Reading a Nanobody Interface on the Sulfur Carrier Protein ThiS

Target, the bacterial sulfur carrier protein ThiS: MRRGRRRVGAVIKIVVNGKDTEIEGFQSVFGLLDCLNINPLQVAVAINGEVLPRDSWAQTEIRAGDTLEIVRAVGGG
Starting nanobody: QVKLQQSGGGLVQPGGSLRLSCAASESDSIGGRMGWYRQAPGNQRELVATISFLGRTKYADSVKGRFTISRDNAKNTVYLQMNNLEPGDTAVYYCNLPGNFIGDDPEEYWGQGTQVTVSS

Folding the sequences together gives this model.
Amino acid sequence: MRRGRRRVGAVIKIVVNGKDTEIEGFQSVFGLLDCLNINPLQVAVAINGEVLPRDSWAQTEIRAGDTLEIVRAVGGG
Amino acid sequence: QVKLQQSGGGLVQPGGSLRLSCAASESDSIGGRMGWYRQAPGNQRELVATISFLGRTKYADSVKGRFTISRDNAKNTVYLQMNNLEPGDTAVYYCNLPGNFIGDDPEEYWGQGTQVTVSS
């Protein structure tokens, strides 16, 4: 498996809340939320049907073809 | 409803400095990116600077190196430090909070405006 450092032309396609979405590659979950202008303290995230604990978001890379569910979380406030 | 309360501004000589603040009234409803816009008389409102929740900044070319945007996420407050002010910076400055993206985004929010006047 090739581990790419290149980002030139690296737009990836994902699905967010049922909508086709294009983002730059090499985004963590935190990076994705930041690209979407989402306050990370206000949401919960699942990738491909699996809810991710908040402390894993910085280390989890978004990949082409991922399906994400981002919903408002009430646990923090 | 989110309300954006601005403070700072005023009259200053060229080369002077001012710091603007904008605090959101609701801690649980703000979006991730906040920003500052300005509008001089007779002109359209223009972007000055934005800052993401993670601190990624973007500046208009006309203010790079002179203005610094920052934020305090615990206080839901964004700041604009304006140094080396020029007469061309004279405008009403507005803070901006885009709606939170959760599939049914609310409308964006604007502060009431703060006059900045740079005059010798």

The structures and the rankings in this text are all computed; no binding has been measured. Numbering simply counts along each chain. "The incumbent" is the best design so far, and each variant is built from it and compared with it.

The site on the target combines helix residues (F30, G31, D34, C35, L36, P40, L41), strand residues (V43, I70, V71, R72) and loop residues (Q27, N37, I38, N39). It therefore offers one prominent negative charge, D34, a polar spot at N37, and a hydrophobic area around I38, I70 and V71. In the starting nanobody, CDR1 residues G32 and R33 hydrogen-bond to the target's N37. In CDR2, S52, F53, L54 and R56 gather around D34. In CDR3, F101 lies against V16, L36 and I38, and I102 against V71 and R72.

What happens if R33S in CDR1 and I102W in CDR3 are made together? Prediction: the variant ranks about level with the incumbent, which stays in place. R33 hydrogen-bonds to the target's N37 and also lies against it; S33 keeps only the hydrogen bond. I102 rests on the target's V71 and R72, whereas W102 rests on V43 and R72. Perhaps the result is even because each new side chain keeps part of the old role.

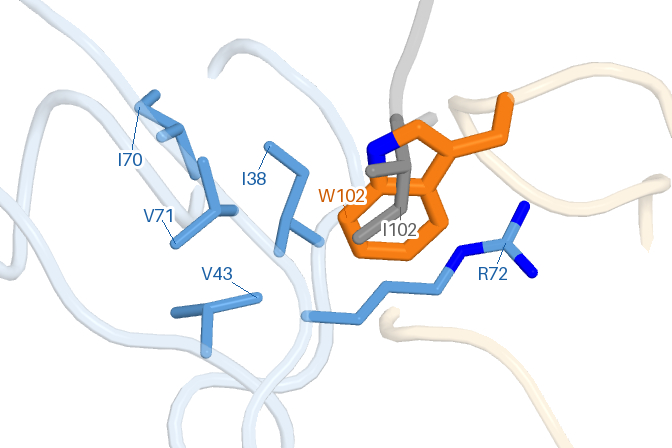
I102W, with the old side chain in gray, the new one in orange and the target's I38, V43, I70, V71 and R72 in blue. The close-ups each come from a single predicted structure, whose polar contacts are dashed; the discussion ignores those that don't recur across predictions.

Four mutations now fall close together in CDR3: P98E, G99R, F101P and I102V. Do they help? Prediction: this variant is expected to bind better, and it becomes the incumbent. E98 and R99 only graze the target's N37, where P98 and G99 had no lasting contact. P101 gives up F101's hydrophobic contacts and merely brushes R72. V102, however, sits against I38, I70 and V71 and adds a backbone hydrogen bond to R72. The unchanged N100 now bonds to the backbone of L36 through its side chain and to N37 through its own backbone. These gains may outweigh the lost aromatic ring, but no single mutation can be credited.

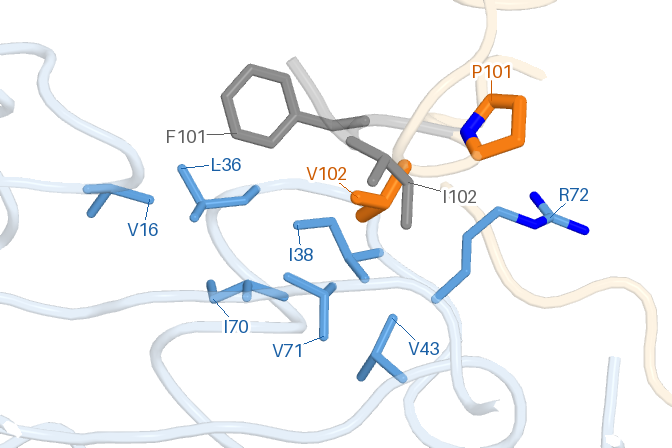
I102V and F101P beside the target's V16, L36, I38, V43, I70, V71 and R72.

Can CDR2 take S52T, L54R and R56Y, along with V102L in CDR3? Prediction: the modelled interaction gets far weaker, and the incumbent stays. The old residues hold much of the interface: S52 hydrogen-bonds to the target's D34, L54 packs against F30 and D34, R56 forms a salt bridge with D34, and V102 covers the hydrophobic area. The model finds no reliable placement for the variant, so the new contacts are unknown. One likely cost is charge, since tyrosine cannot replace arginine's salt bridge.

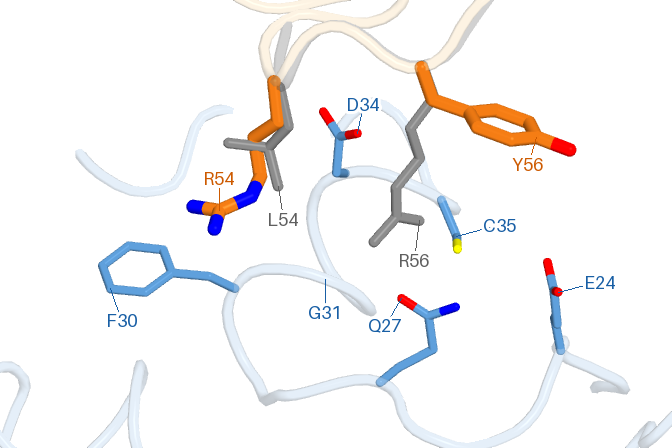
L54R and R56Y, laid onto the earlier design's pose, near the target's E24, Q27, F30, G31, D34 and C35.

How does the incumbent respond to F53L in CDR2 with E98Q and N100Y in CDR3? Prediction: the variant ranks lower and is not carried forward. L53 keeps the backbone hydrogen bond to the target's D34 and gains contact with P40, and Q98 gains a backbone hydrogen bond to N37. Y100 keeps its backbone pairing with N37 but loses N100's side-chain bond to the backbone of L36, as well as its packing on N37 and I38. The loss at 100 may outweigh the gains, though the three mutations are not separated.

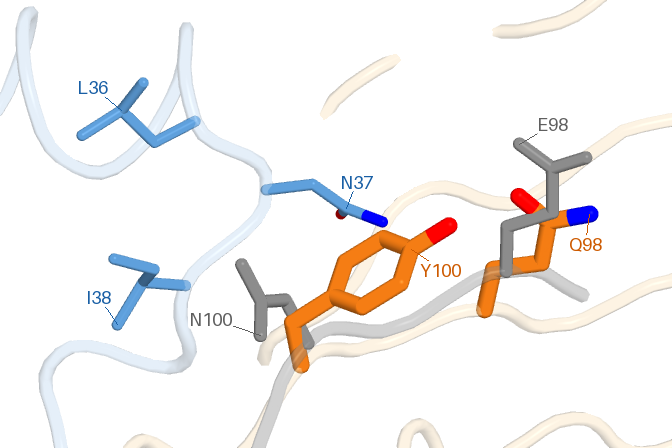
N100Y and E98Q beside the target's L36, N37 and I38.

What if S52T and L54V in CDR2 are joined by E98M and N100M in CDR3? Prediction: binding is computed to be far weaker, so the incumbent holds. S52 and L54 both engage the target's D34, E98 lightly meets N37, and N100 bonds to L36 and N37. No trustworthy pose emerges for the replacements. Methionine lacks asparagine's polar amide, which may hurt at 100, but the other three changes could contribute as well.

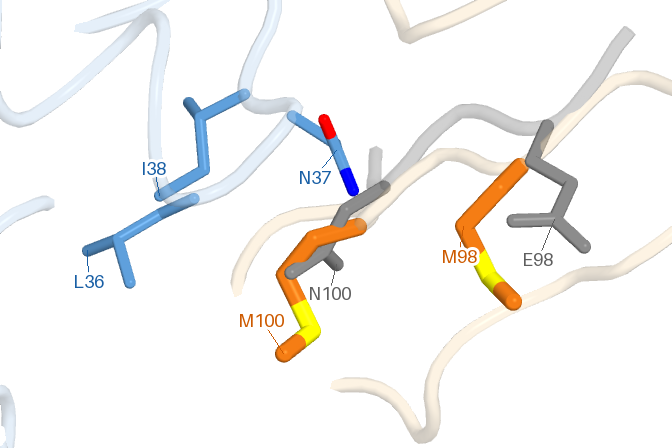
N100M and E98M near the target's L36, N37 and I38.

Would I30T and R33M in CDR1, plus V102S and D104F in CDR3, be an improvement? Prediction: this combination is computed to be unfavorable, and the incumbent remains. The pose shifts. T30 loses a slight contact with the target's N39, and M33 keeps only a backbone hydrogen bond to N37. S102 has no steady contact where V102 met I38, I70 and V71. F104 replaces D104's salt bridge to R72 with packing on I38 and I70, while the neighboring D105 takes over the salt bridge. N100 loses its bond to L36. A small polar serine probably suits the hydrophobic area less well than valine.

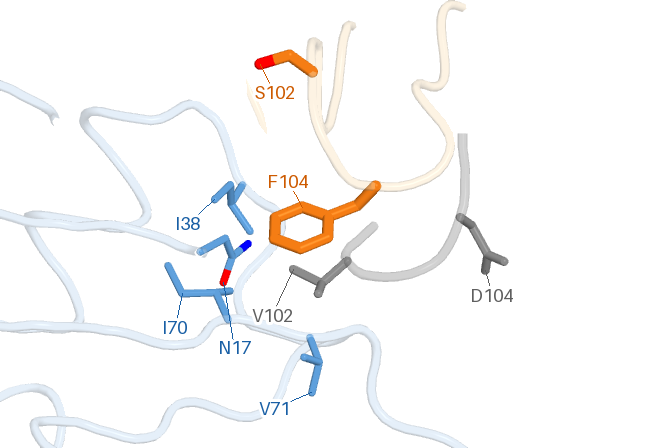
V102S and D104F, with the old binder laid onto the new pose, near the target's N17, I38, I70 and V71.

Now take just two mutations, R56P in CDR2 and N100D in CDR3. Which way does the ranking move? Prediction: it moves down, and the incumbent is kept. P56 only grazes the target's D34, so R56's salt bridge and its hydrogen bond to Q27 both disappear. D100 retains the backbone pairing with N37 but not the side-chain bond to the backbone of L36. V102 also loses contact with I38 while gaining a backbone hydrogen bond to N17. The missing positive charge opposite D34 is a plausible cause, though not an isolated one.

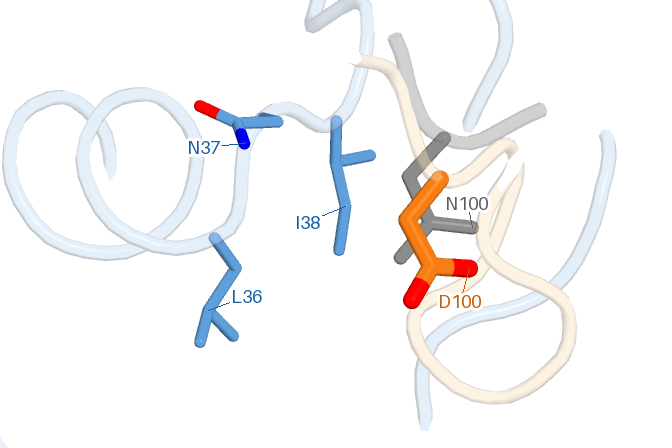
N100D beside the target's L36, N37 and I38.

Suppose CDR1 receives G32D and R33L while CDR3 receives P101I. Is that better or worse? Prediction: the variant is predicted to bind far worse, and the incumbent stays. In the incumbent, G32 has only a light contact with the target's N37, R33 hydrogen-bonds to N37 and packs against it, and P101 lightly touches R72. The variant's pose is too uncertain to read, and these contacts do not show which mutation does the damage.

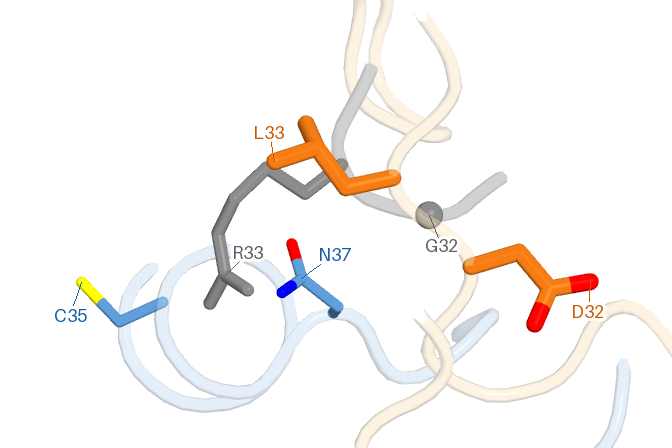
R33L and G32D near the target's C35 and N37.

R33L returns, this time paired with F53W in CDR2. Does the new partner matter? Prediction: the pair is computed to be favorable, and it becomes the incumbent. L33 gives up R33's hydrogen bond and keeps only a light contact with the target's N37. W53 makes the same backbone hydrogen bond to D34 that F53 made. The listed contacts show a loss and no gain, so they do not explain the improvement, and neither mutation can claim it alone.

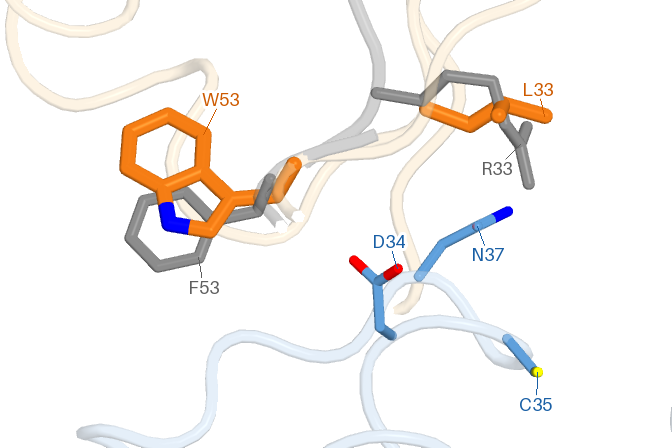
F53W and R33L near the target's D34, C35 and N37.

What do I30V and L33W in CDR1, L54Q in CDR2 and N100Y in CDR3 do to this design? Prediction: binding is predicted to be far weaker, and the incumbent survives. I30 packs against the target's N39, L33 lightly meets N37, L54 both packs against and backbone-bonds to D34, and N100 pairs with N37 and touches I38. The variant has no dependable pose. Polar glutamine may be a poor stand-in for hydrophobic leucine at 54, but four changes are mixed here.

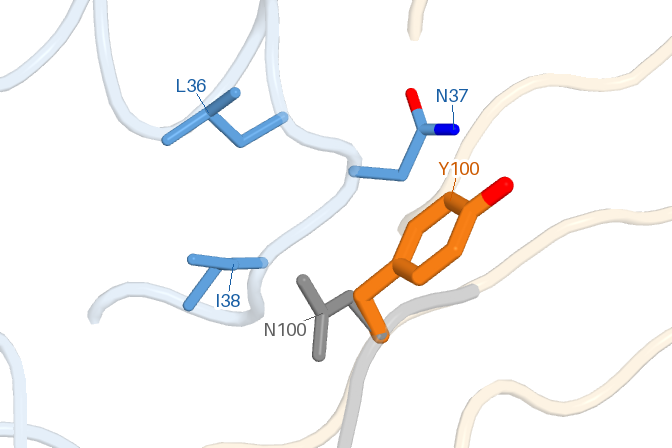
N100Y, laid onto the earlier design's pose, near the target's L36, N37 and I38.

Can L33F in CDR1 work alongside E98H and N100I in CDR3? Prediction: the variant ranks far lower, leaving the incumbent unchanged. L33 and E98 each have a slight contact with the target's N37, while N100 pairs with N37 through its backbone and rests on I38. What replaces these contacts cannot be read with confidence. Isoleucine's lack of a polar group may count against it at 100.

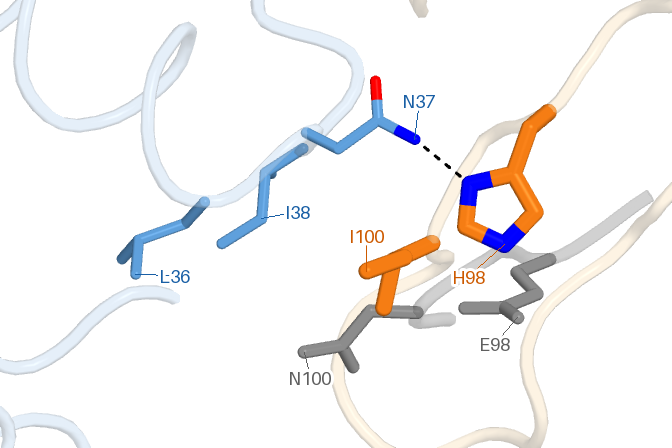
N100I and E98H near the target's L36, N37 and I38.

Consider S52G and L54N in CDR2 with R99Y and V102P in CDR3. Stronger or weaker? Prediction: the modelled interaction becomes much weaker, and the incumbent is retained. S52 hydrogen-bonds to the target's D34, L54 packs there too, R99 only skims N37, and V102 covers I38, V43, I70 and V71. The new arrangement is unresolved. Glycine has no side chain to replace serine's hydrogen bond, which is one likely loss among several.

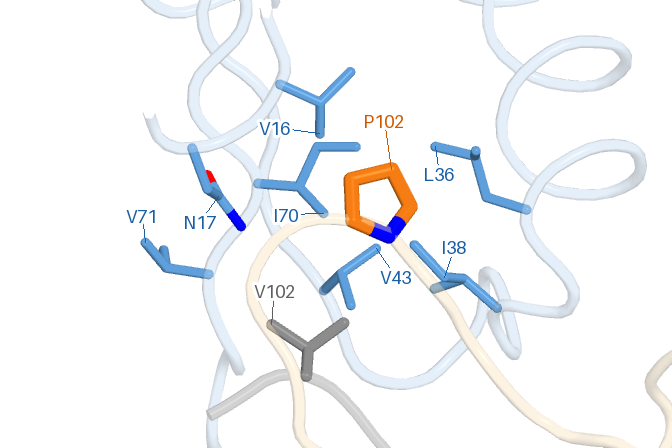
V102P, laid onto the earlier design's pose, near the target's V16, N17, L36, I38, V43, I70 and V71.

S52N in CDR2 and V102I in CDR3 look like modest changes, and the second restores the starting residue. Are they tolerated? Prediction: no, the pair is computed to be highly unfavorable, and the incumbent stays. S52's hydrogen bond to the target's D34 and V102's packing on I38, V43, I70 and V71 are both put at risk, and the variant's pose is unreliable. Both new side chains are larger, so crowding is possible, but the two effects cannot be separated.

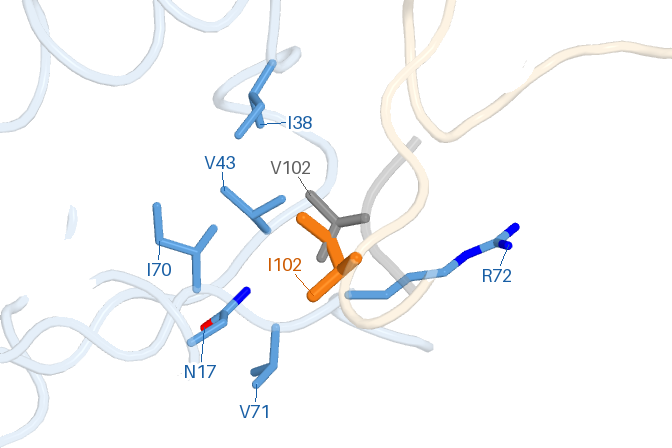
V102I beside the target's N17, I38, V43, I70, V71 and R72.

What follows from L33I in CDR1 with L54P and R56F in CDR2? Prediction: the variant is expected to bind far worse, and it is set aside. L33 has only a light contact with the target's N37, but L54 packs and backbone-bonds at D34, and R56 adds a salt bridge to D34 and a hydrogen bond to Q27. No firm pose replaces them. Phenylalanine carries no charge to answer D34, which probably contributes.

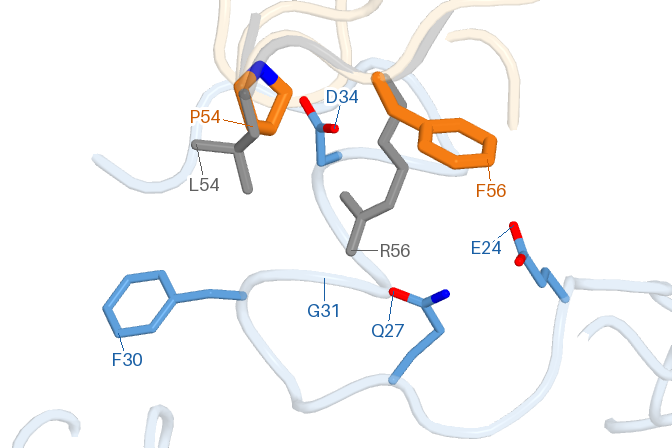
L54P and R56F, laid onto the earlier design's pose, near the target's E24, Q27, F30, G31 and D34.

Only two mutations come next: L33W in CDR1 and L54E in CDR2. Where does the variant land? Prediction: it ranks far below the incumbent, which is kept. L33 lightly touches the target's N37, while L54 packs against D34 and bonds to it through the backbone. The variant's own contacts remain unclear. Glutamate would bring a negative charge close to the negative D34, so repulsion is a reasonable suspicion, with L33W a possible contributor.

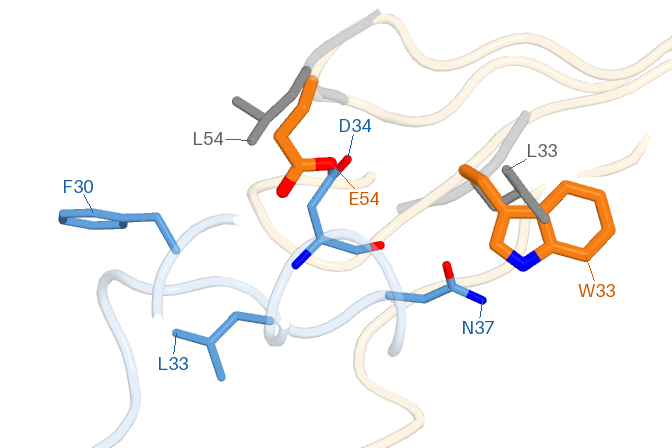
L54E and L33W, laid onto the earlier design's pose, near the target's F30, L33, D34 and N37.

Do S29A and G32A in CDR1, with D104E in CDR3, change anything? Prediction: yes, predicted binding is stronger, and this variant becomes the incumbent. Yet none of the three positions has a steady contact with the target before or after. The only listed difference is that N100 no longer packs against the target's I38. The contacts therefore leave the gain unexplained.

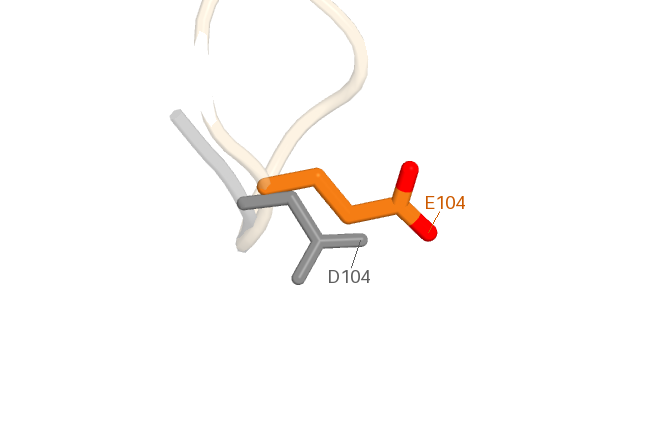
D104E, with no target residue close enough to be drawn.

CDR1 alone changes in the next variant: S27D, I30F and G31R. Is the loop open to this? Prediction: the variant is predicted to bind far worse, and the incumbent stays. D27, like S27, has no steady contact. F30 loses I30's packing on the target's N39 and L41, while R31 takes up contact with those same two residues. D28 gains a backbone hydrogen bond to N39, and N100 touches I38 again. The drop is hard to explain from contacts that are largely replaced.

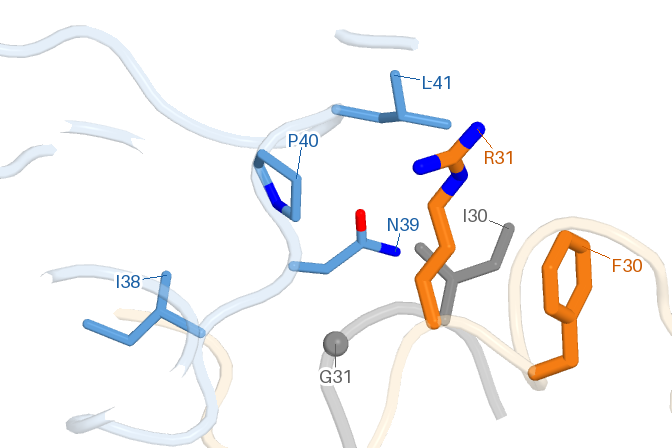
G31R and I30F near the target's I38, N39, P40 and L41.

How do I30V in CDR1 and N100F in CDR3 fare as a pair? Prediction: the modelled interaction gets far weaker, so the incumbent is unchanged. V30 rests on the target's N39 and L41 just as I30 does. F100 keeps the backbone pairing with N37 and packs against it, but loses N100's side-chain bond to the backbone of L36. Phenylalanine's side chain has no polar group to make that bond, so N100F is the likelier culprit, though not a proven one.

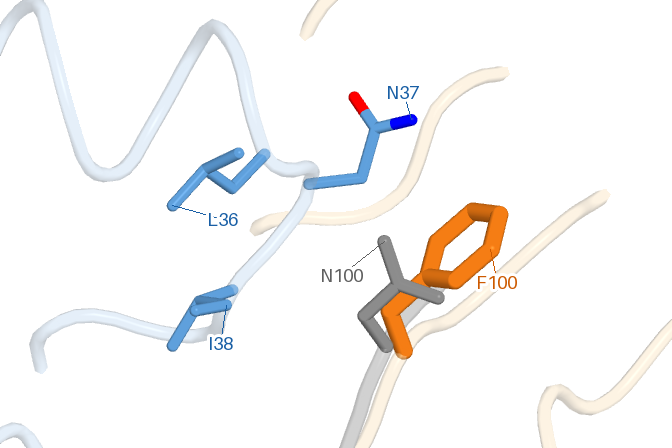
N100F beside the target's L36, N37 and I38.

Finally, L33R, E98P and R99G each restore a starting residue. Does going back help? Prediction: it is computed to be strongly unfavorable, and the incumbent stands. R33 regains a hydrogen bond to the target's N37, but P98 and G99 lose their light contacts there. The pose shifts: I30 leaves N39 and L41, and N100 loses its bond to L36, while W53 gains P40, P101 gains N37 and D28 gains a backbone hydrogen bond to Q42. The recovered hydrogen bond apparently does not make up for what is lost.

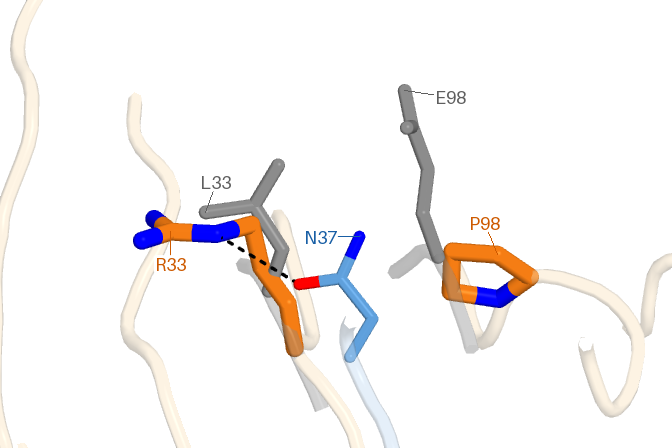
L33R and E98P near the target's N37.

The overall best is thus the variant that added S29A, G32A and D104E to the earlier gains R33L, F53W, P98E, G99R, F101P and I102V. It ranks far above the start, with a modelled interface of moderate confidence.

Best design: QVKLQQSGGGLVQPGGSLRLSCAASESDAIGALMGWYRQAPGNQRELVATISWLGRTKYADSVKGRFTISRDNAKNTVYLQMNNLEPGDTAVYYCNLERNPVGEDPEEYWGQGTQVTVSS

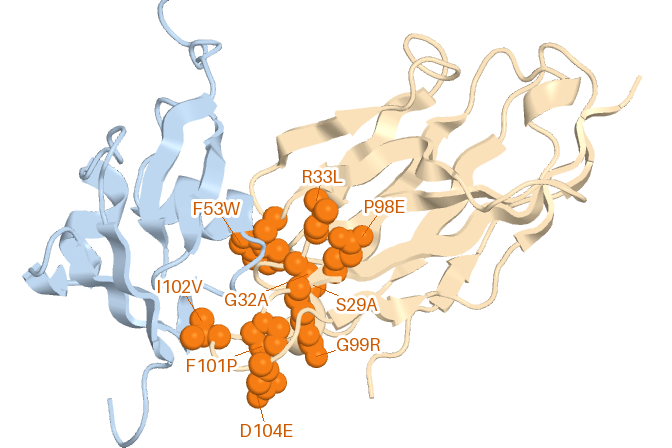
The whole complex, target in pale blue and binder in pale orange, with side chains that differ from the start as orange spheres.

What does this target want from a binder? The predictions favor a CDR2 built around the target's D34: a small hydroxyl at S52, a hydrophobic leucine at L54 and a positive arginine at R56. Every variant that changes any of these ranks lower, though always with other mutations present. W53 belongs to the best design, but its contact is through the backbone, so its benefit is unexplained.

In CDR3, the predictions favor a polar asparagine at N100, whose side chain reaches the backbone of L36 while its own backbone pairs with N37; aspartate, aromatic and hydrophobic replacements all come in lower-ranked combinations. At 102, valine suits the hydrophobic area of I38, V43, I70 and V71, and leucine, isoleucine, serine and proline appear only in weaker company. In CDR1, I30 gives hydrophobic contact with N39 and L41, and L33 works in the best design despite touching little.

What to avoid, on these predictions, is losing the positive charge at 56, placing a negative one at 54, or giving up the polar side chain at 100. Since most mutations were tested in groups, these are leads for single-mutation tests, and whether any of these designs really binds remains unknown.